User: Which surface does this 71-residue minibinder cover on its target, a YARHG domain-containing protein from Alphaproteobacteria?

Target: MRRLLLALLLALPLPALADDGCHDLWFTRNLIMDRAGYCFGSTLGQAAFDNRGCIGKSVSLGAAEQRLVAHIRALEQSHGCRVNTGQTWLDLDDVFWRRQLWVLPVRDEFESACLGWLGPVIALRAGPGHGTAQIGQILPGDTVGYAHIPVDGWTYVTAHAPDWQVKSGGWLDLSIPEQCRDFAG

Starting binder: NRKEMYKELYERQVEFREENRDEVKEVIREVVSKAEGVDAAVMQEIRTKIREKFRPELREIARRVREKFRR

Structure prediction before any mutation:
């Protein structure tokens, strides 16, 4: 069984994450570097992180941050990501909330949604725990987008107004009741 | 435009679910039968199992929608 599964994996085509998913992975990895004081040389890095107050290109990361950076690089490689660092924009609309996160989420290959939240107002947090700051919320009628790997019974989500404008983001407690007009994914 | 792309993606996912309604209902029934309510974790498990069952089809939907909006 294991040998057959390994042979099947070697024969499978590389998964393709779309540009927006690759931009998500790129942004997350480089936000870790930015927080450590990295001075970006690329046009995109300078546009996304502006380099003010950076300390150099040799920065110190803790063991957990090193593992996360390495994991994200491996995902970028396995998905064949080719982010154009000569441009000045990323296909992300939730950067405002991403910068407030204490714990950074990892983009999943797939996405899903609660189409029309029917529940109460729900807090979205800076990390996967009730002891972290509230940075956003879900409101009745929102579309709640799921596109990130869960951590400890939480997942990063974006909340979208009925006009599809992103209005919030943060870690959602997965133990809350979820009632949706419909769902996708 | 990113907003329009995601709207299209979610619409195609709902359409796919309806085209495969019987198989999707079975997945939902199996997951819900073991749960004491429908919290967000149960909904995530349902989405995950649908994803596992229809991985190639869902990848193709995502590819087609994103290619449409690549321009």
């Amino acid at each position: 069984m294991r040998r057959l599964l390994l042979a099947l994996l070697l024969a499978l085509p590389l998964p393709a994450l779309a540009d927006d998913g690759c931009h998500d992975l790129w942004f997350t990895r480089n936000l870790i570097m930015d927080r450590a004081g990295y001075c970006f040389g690329s046009t995109l890095g300078q546009a996304a992180f502006d380099n003010r107050g950076c300390i150099g290109k040799s920065v110190s990361l803790g063991a957990a941050e090193q593992r996360l950076v390495a994991h994200i690089r491996a995902l970028e490689q396995s998905h064949g990501c080719r982010v154009n660092t000569g441009q000045t924009w990323l296909d992300l609309d939730d950067v405002f909330w991403r910068r407030q996160l204490w714990v950074l989420p990892v983009r999943d290959e797939f996405e899903s949604a609660c189409l029309g939240w029917l529940g109460p107002v729900i807090a979205l947090r800076a990390g996967p725990g009730h002891g972290t700051a509230q940075i956003g919320q879900i409101l009745p009628g929102d579309t709640v987008g799921y596109a990130h790997i869960p951590v400890d019974g939480w997942t990063y989500v974006t909340a979208h107004a009925p006009d599809w404008q992103v209005k919030s983001g943060g870690w959602l407690d997965l133990s809350i009741p979820e009632q949706c007009r419909d769902f996708a994914g | 435009n990113r907003k329009e792309m995601y709207k299209e993606l979610y619409e195609r996912q709902v359409e796919f679910r309806e085209e495969n309604r019987d198989e999707v209902k079975e997945v939902i029934r199996e997951v819900v039968s073991k749960a004491e309510g429908v919290d967000a974790a149960v909904m995530q498990e349902i989405r995950t199992k649908i994803r596992e069952k229809f991985r190639p089809e869902l990848r193709e939907i995502a590819r087609r929608v994103r290619e449409k909006f690549r321009r």

Advisor: It covers the target's D108–S112 stretch, the tail from L174 to G185, and patches around D20, D93, Y146 and W164. All structures, and all verdicts on binding, are computed rather than measured. Each design is compared with the reference, the best so far, initially the starting binder.

User: Swaps are in the binder, and their contacts are target residues. In helix 1, R2 pairs with D91 and D93, and Q13 hydrogen-bonds to the E111 and G185 backbones. Would R2P/Q13L compromise the hold?

Advisor: Yes, severely, by prediction, and no reliable placement emerges. Neither new side chain can form those polar bonds, which may explain it.

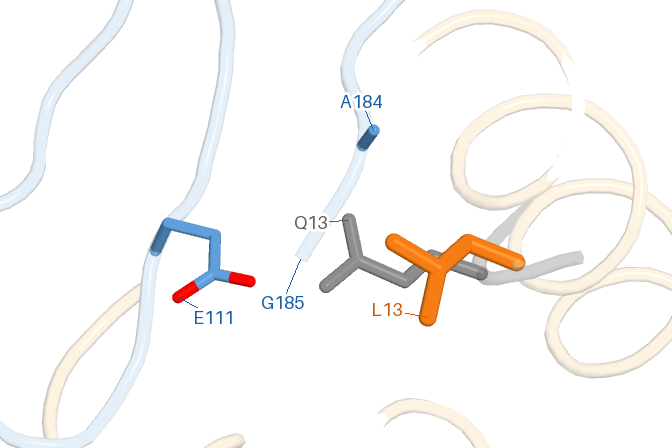
Q13L overlaid on the earlier pose near E111, A184 and G185, with the old side chain gray, the new orange and target residues blue. Throughout, dashed lines are the polar contacts of just the one model drawn; only those that persist from model to model count as bonds in the text.

User: Q44 in helix 3 touches Y146, and L58 in helix 4 touches F110. Does Q44L/L58F weaken or strengthen the grip?

Advisor: It is predicted to strengthen it, and becomes the reference. Both keep their partners, while L44 adds L174 and F58 adds G185, plausibly covering more nonpolar surface.

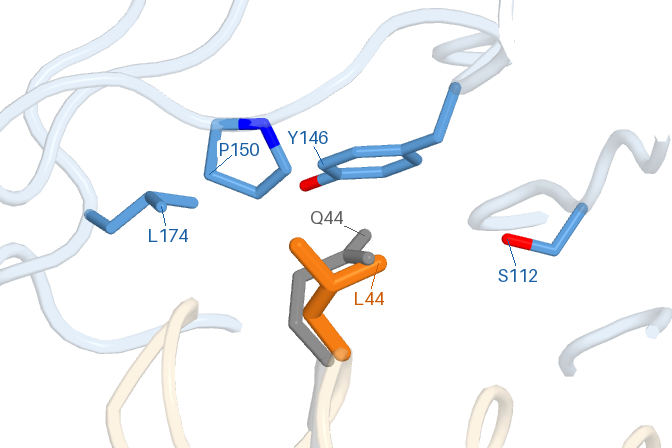
Q44L beside the target's Y146 and L174.

User: In helix 1, K3 lies against W164 and Q165, while R17 pairs with D182 and bonds to F183's backbone. Gain, loss or no change from K3P/R17N?

Advisor: A predicted gain, so both carry forward. P3 keeps the same neighbors, N17 only grazes the tail, and binder Y6 gains a hydrogen bond to D93. Proline may suit the helix's first turn, but neither swap is isolated.

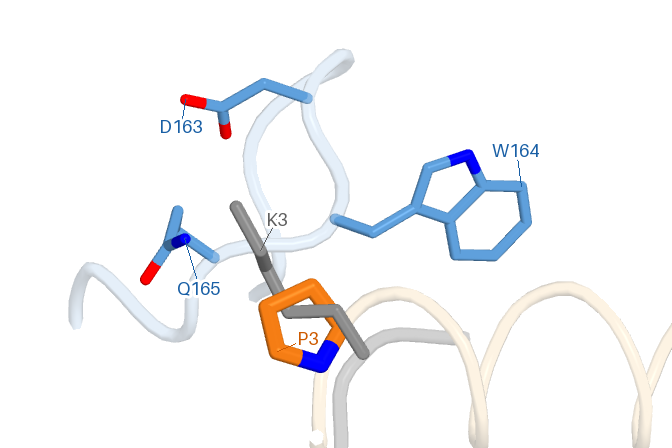
K3P beside the target's W164 and Q165.

User: Loop residue D39 touches S175, and R66 in helix 4 pairs with D20 and E111. Is D39T/R66K tolerated without loss of affinity?

Advisor: Yes, predicted affinity even improves, making this the reference. T39 adds I176, and K66 keeps the salt bridges. Shedding a negative charge near this acidic surface may help.

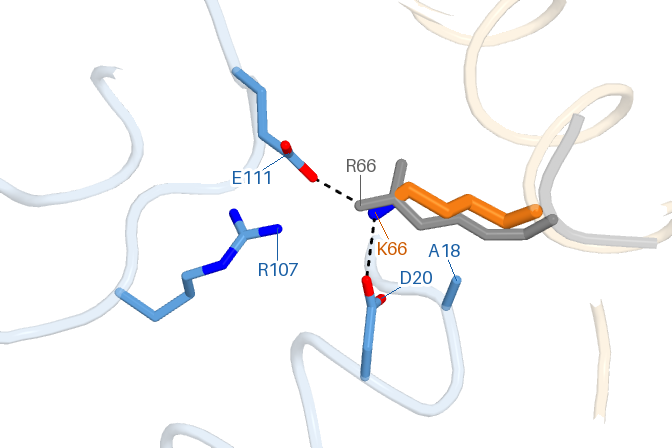
R66K among the target's D20, R107 and E111.

User: R47 in helix 3 bonds to S112, pairs with E178 and touches Y146 and the tail. R59 in helix 4 pairs with E109. Would R47F/R59M loosen the hold?

Advisor: Yes, greatly in the model, and the binder shifts. F47 still touches S112 and F183, and M59 touches F110, but losing the salt bridges probably costs too much.

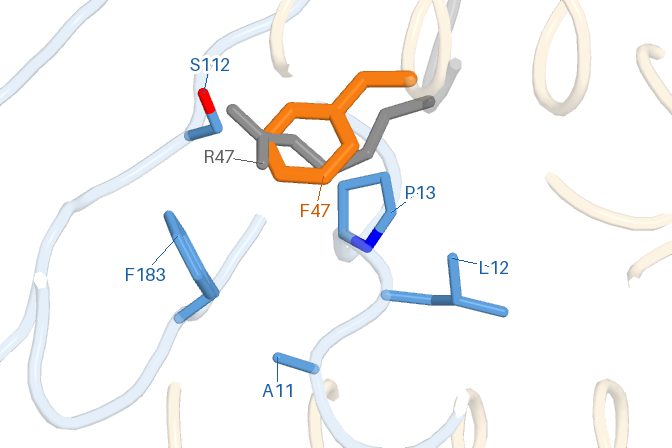
R47F near S112 and F183, with the old binder overlaid on the new pose.

User: R2 now also pairs with D20. A40, starting helix 3, bonds backbone to backbone with L174 and I176. Is the grip weaker or stronger with R2K/A40V?

Advisor: Much weaker, the prediction says. K2 holds only D91. V40 keeps its backbone bonds and reaches Y146, but its branched side chain may crowd this close approach.

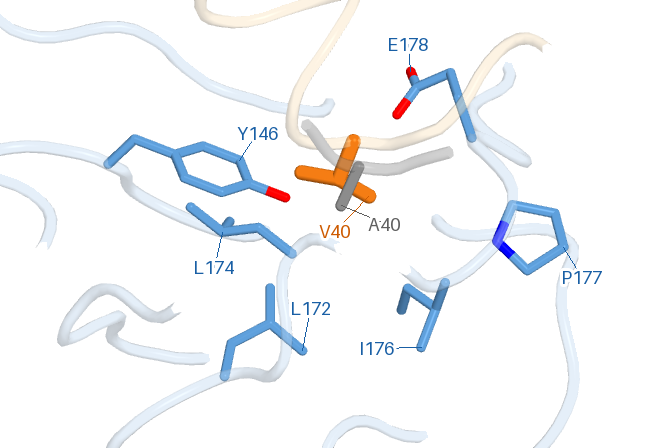
A40V near the target's Y146, L174 and I176.

User: Y6 in helix 1 bonds to D93 and touches H160 and V166, while R70 near the binder's end pairs with D19. Gain, loss or no change from Y6H/R70K?

Advisor: No real predicted change, so the reference stays. H6 keeps H160 and bonds to E111 instead, perhaps a fair trade. K70 merely brushes D19.

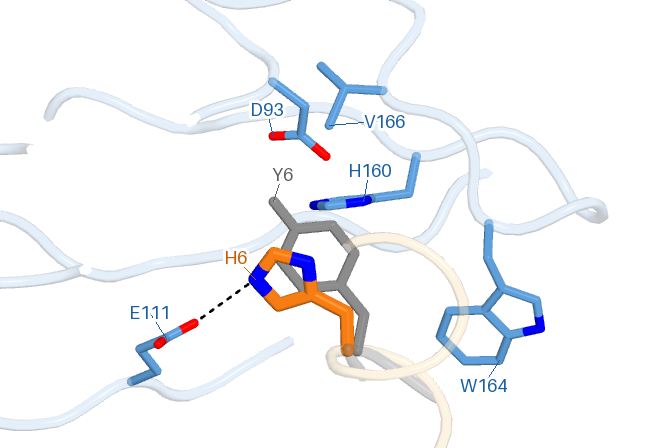
Y6H among the target's D93, E111 and H160.

User: N17 grazes F183 and G185, and T39 rests against S175 and I176. Does affinity survive N17Q/T39W?

Advisor: No, predicted affinity falls sharply, with no dependable pose. Tryptophan may be too bulky for that loop, though Q17 could contribute.

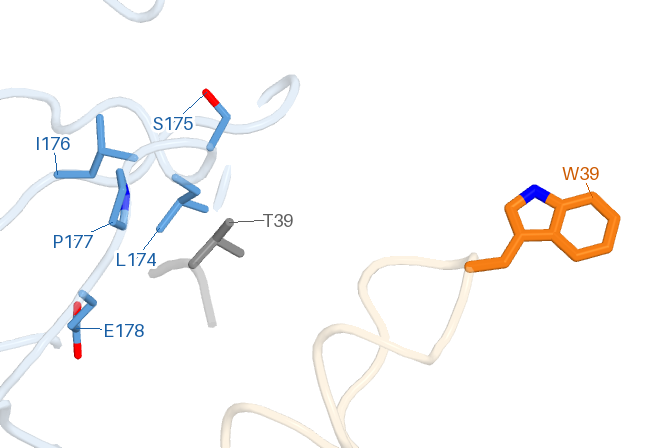
T39W overlaid on the earlier pose near S175 and I176.

User: K7 in helix 1 touches W164, and R51 in helix 3 touches F110. Would K7R/R51Q compromise the hold?

Advisor: Unlikely; the modelled hold stays about the same, and the reference stands. R7 keeps W164, while Q51 keeps F110 and adds G185 and a bond to E111's backbone. Position 51 apparently needs no charge.

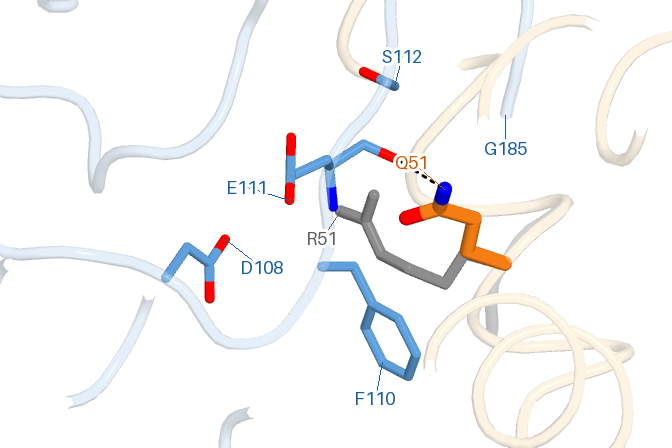
R51Q near the target's F110, E111 and G185.

User: L9 in helix 1 touches E111, and N17 skims the tail. Does L9M/N17F weaken or strengthen the grip?

Advisor: It is expected to weaken it drastically, leaving the placement uncertain. Both designs that enlarge N17 fare badly, yet the starting binder accommodates arginine there, so size alone is no explanation.

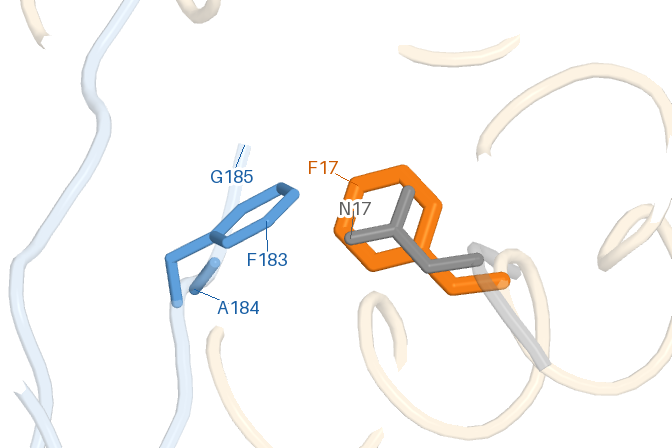
N17F overlaid on the earlier pose near F183 and G185.

User: L44 meets Y146 and L174, and F58 meets F110 and G185. Gain, loss or no change from L44H/F58L?

Advisor: A large predicted loss. H44 leaves both partners for P150, and L58 retains only F110. This supports the idea that nonpolar coverage at these sites helps.

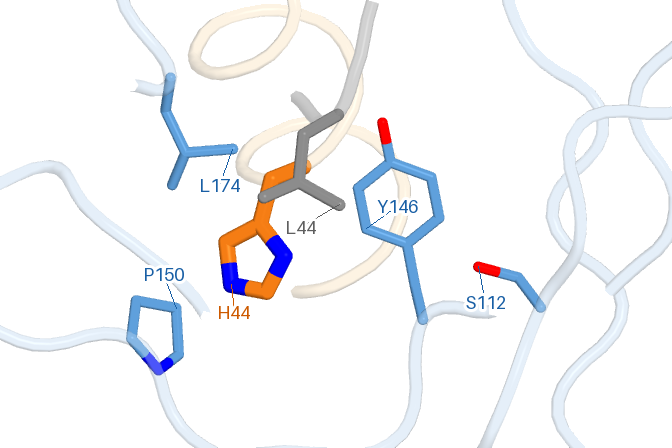
L44H near the target's Y146, P150 and L174.

User: Q13 links the E111 and G185 backbones, and I50 in helix 3 touches F183. Is Q13T/I50M tolerated?

Advisor: No, much of the predicted affinity goes, and the pose shifts. T13 bonds only to G185, and M50 has no lasting contact. Threonine is probably too short to span the gap.

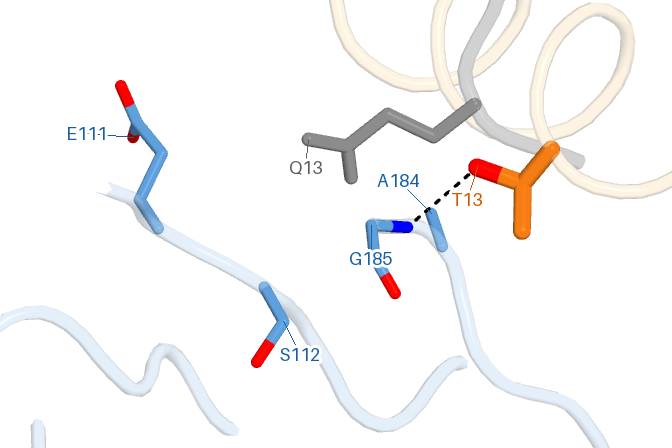
Q13T near the target's E111 and G185.

User: R2 sits among D20, D91 and D93, and R51 against F110. Would R2W/R51M compromise the hold?

Advisor: Yes, heavily, in a prediction that docks the binder differently. W2 lands on L17, while M51 keeps F110. A large aromatic may suit the acidic patch poorly.

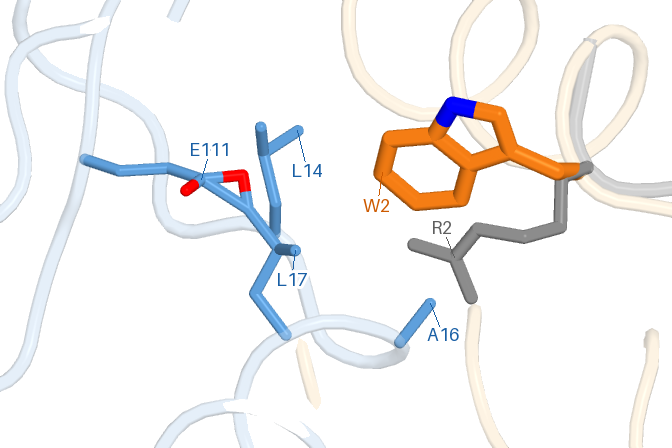
R2W near the target's L17, with the old binder overlaid on the new pose.

User: R47 links S112 and E178, and F58 covers F110 and G185. Weaker or stronger with R47A/F58Y?

Advisor: Weaker, as modelled. Y58 keeps both neighbors but A47 touches only G185, so the missing arginine is the likelier cause.

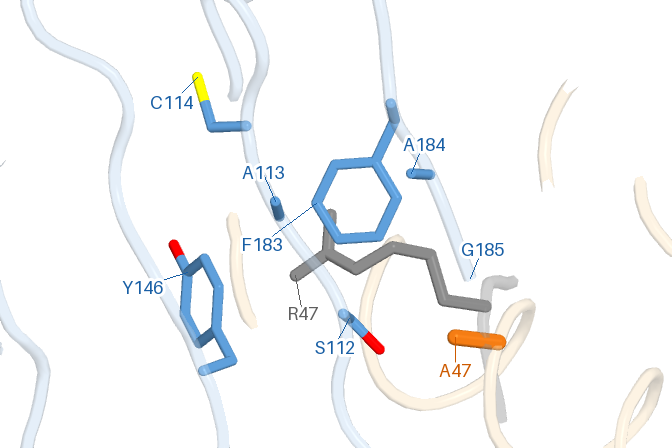
R47A near the target's S112, Y146 and G185.

User: K7 touches W164, and I46 in helix 3 hardly reaches F183. Gain, loss or no change from K7V/I46Y?

Advisor: A predicted loss. V7 keeps W164 and Y46 meets F183, while binder R2 loses some contacts. The contacts don't clearly explain the result.

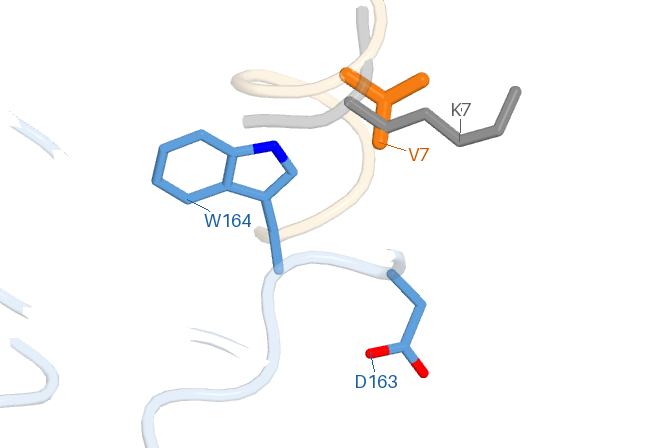
K7V beside the target's D163 and W164.

User: Again R2 pairs with its aspartates and R51 touches F110. Is R2N/R51Q tolerated?

Advisor: Yes, with predicted affinity about unchanged, so the reference remains. N2 only skims D93, and Q51 again bonds to E111's backbone. R2's salt bridges thus look dispensable, at least alongside Q51, which casts more suspicion on A40V and Q13L earlier.

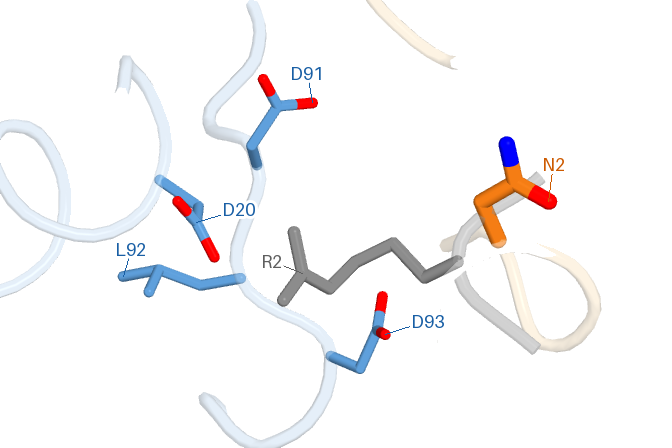
R2N near the target's D20, D91 and D93.

User: Q13 bonds to E111 and G185, and R70 pairs with D19. Would Q13R/R70I loosen the hold?

Advisor: Yes, it is predicted to loosen greatly. R13 bonds only to E111, and I70 scarcely reaches D19. Since the R70K design loses that salt bridge without evident harm, position 13 is the likelier cause.

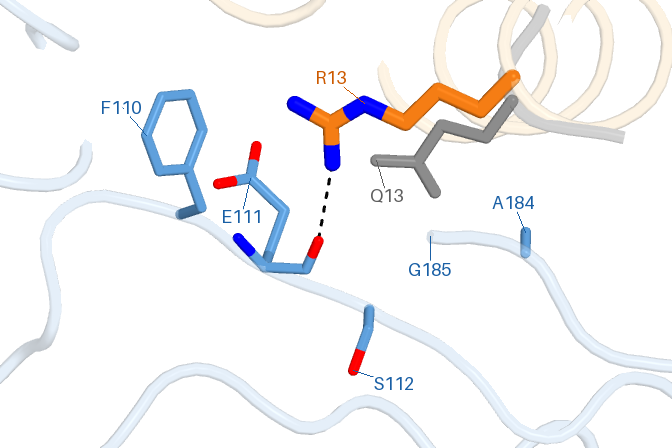
Q13R near the target's E111, A184 and G185.

User: Which design is best overall, and what does this target want?

Advisor: The best carries K3P/R17N/D39T/Q44L/L58F/R66K, with a confidently modelled interface and far better predicted binding than the start.

Final binder: NRPEMYKELYERQVEFNEENRDEVKEVIREVVSKAEGVTAAVMLEIRTKIREKFRPEFREIARRVKEKFRR

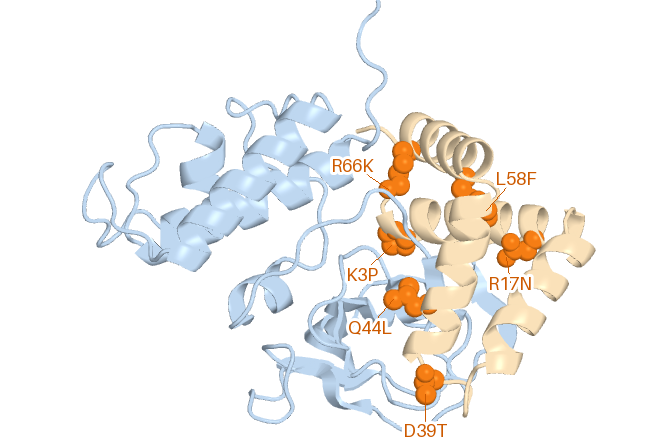
The final complex, with the target pale blue, the binder pale orange and changed side chains as orange spheres.

The predictions favor a binder with glutamine at 13 to link the E111 and G185 backbones, and arginine at 47 for S112 and E178. They favor leucine at 44 against Y146 and L174, phenylalanine at 58 against F110, and small residues at 39 and 40, where the backbones meet. Binder Y10 against L115 and W164, and positive charges at 55, 59 and 66 facing acidic residues, complete the modelled interface. Positions 2, 6, 7, 51 and 70 accept some polar alternatives.

Because swaps come in pairs, individual roles remain inferences. The predictions argue against replacing Q13, R47 or N17, adding bulk at 39 or 40, putting tryptophan at 2, or giving up the nonpolar coverage at 44 and 58.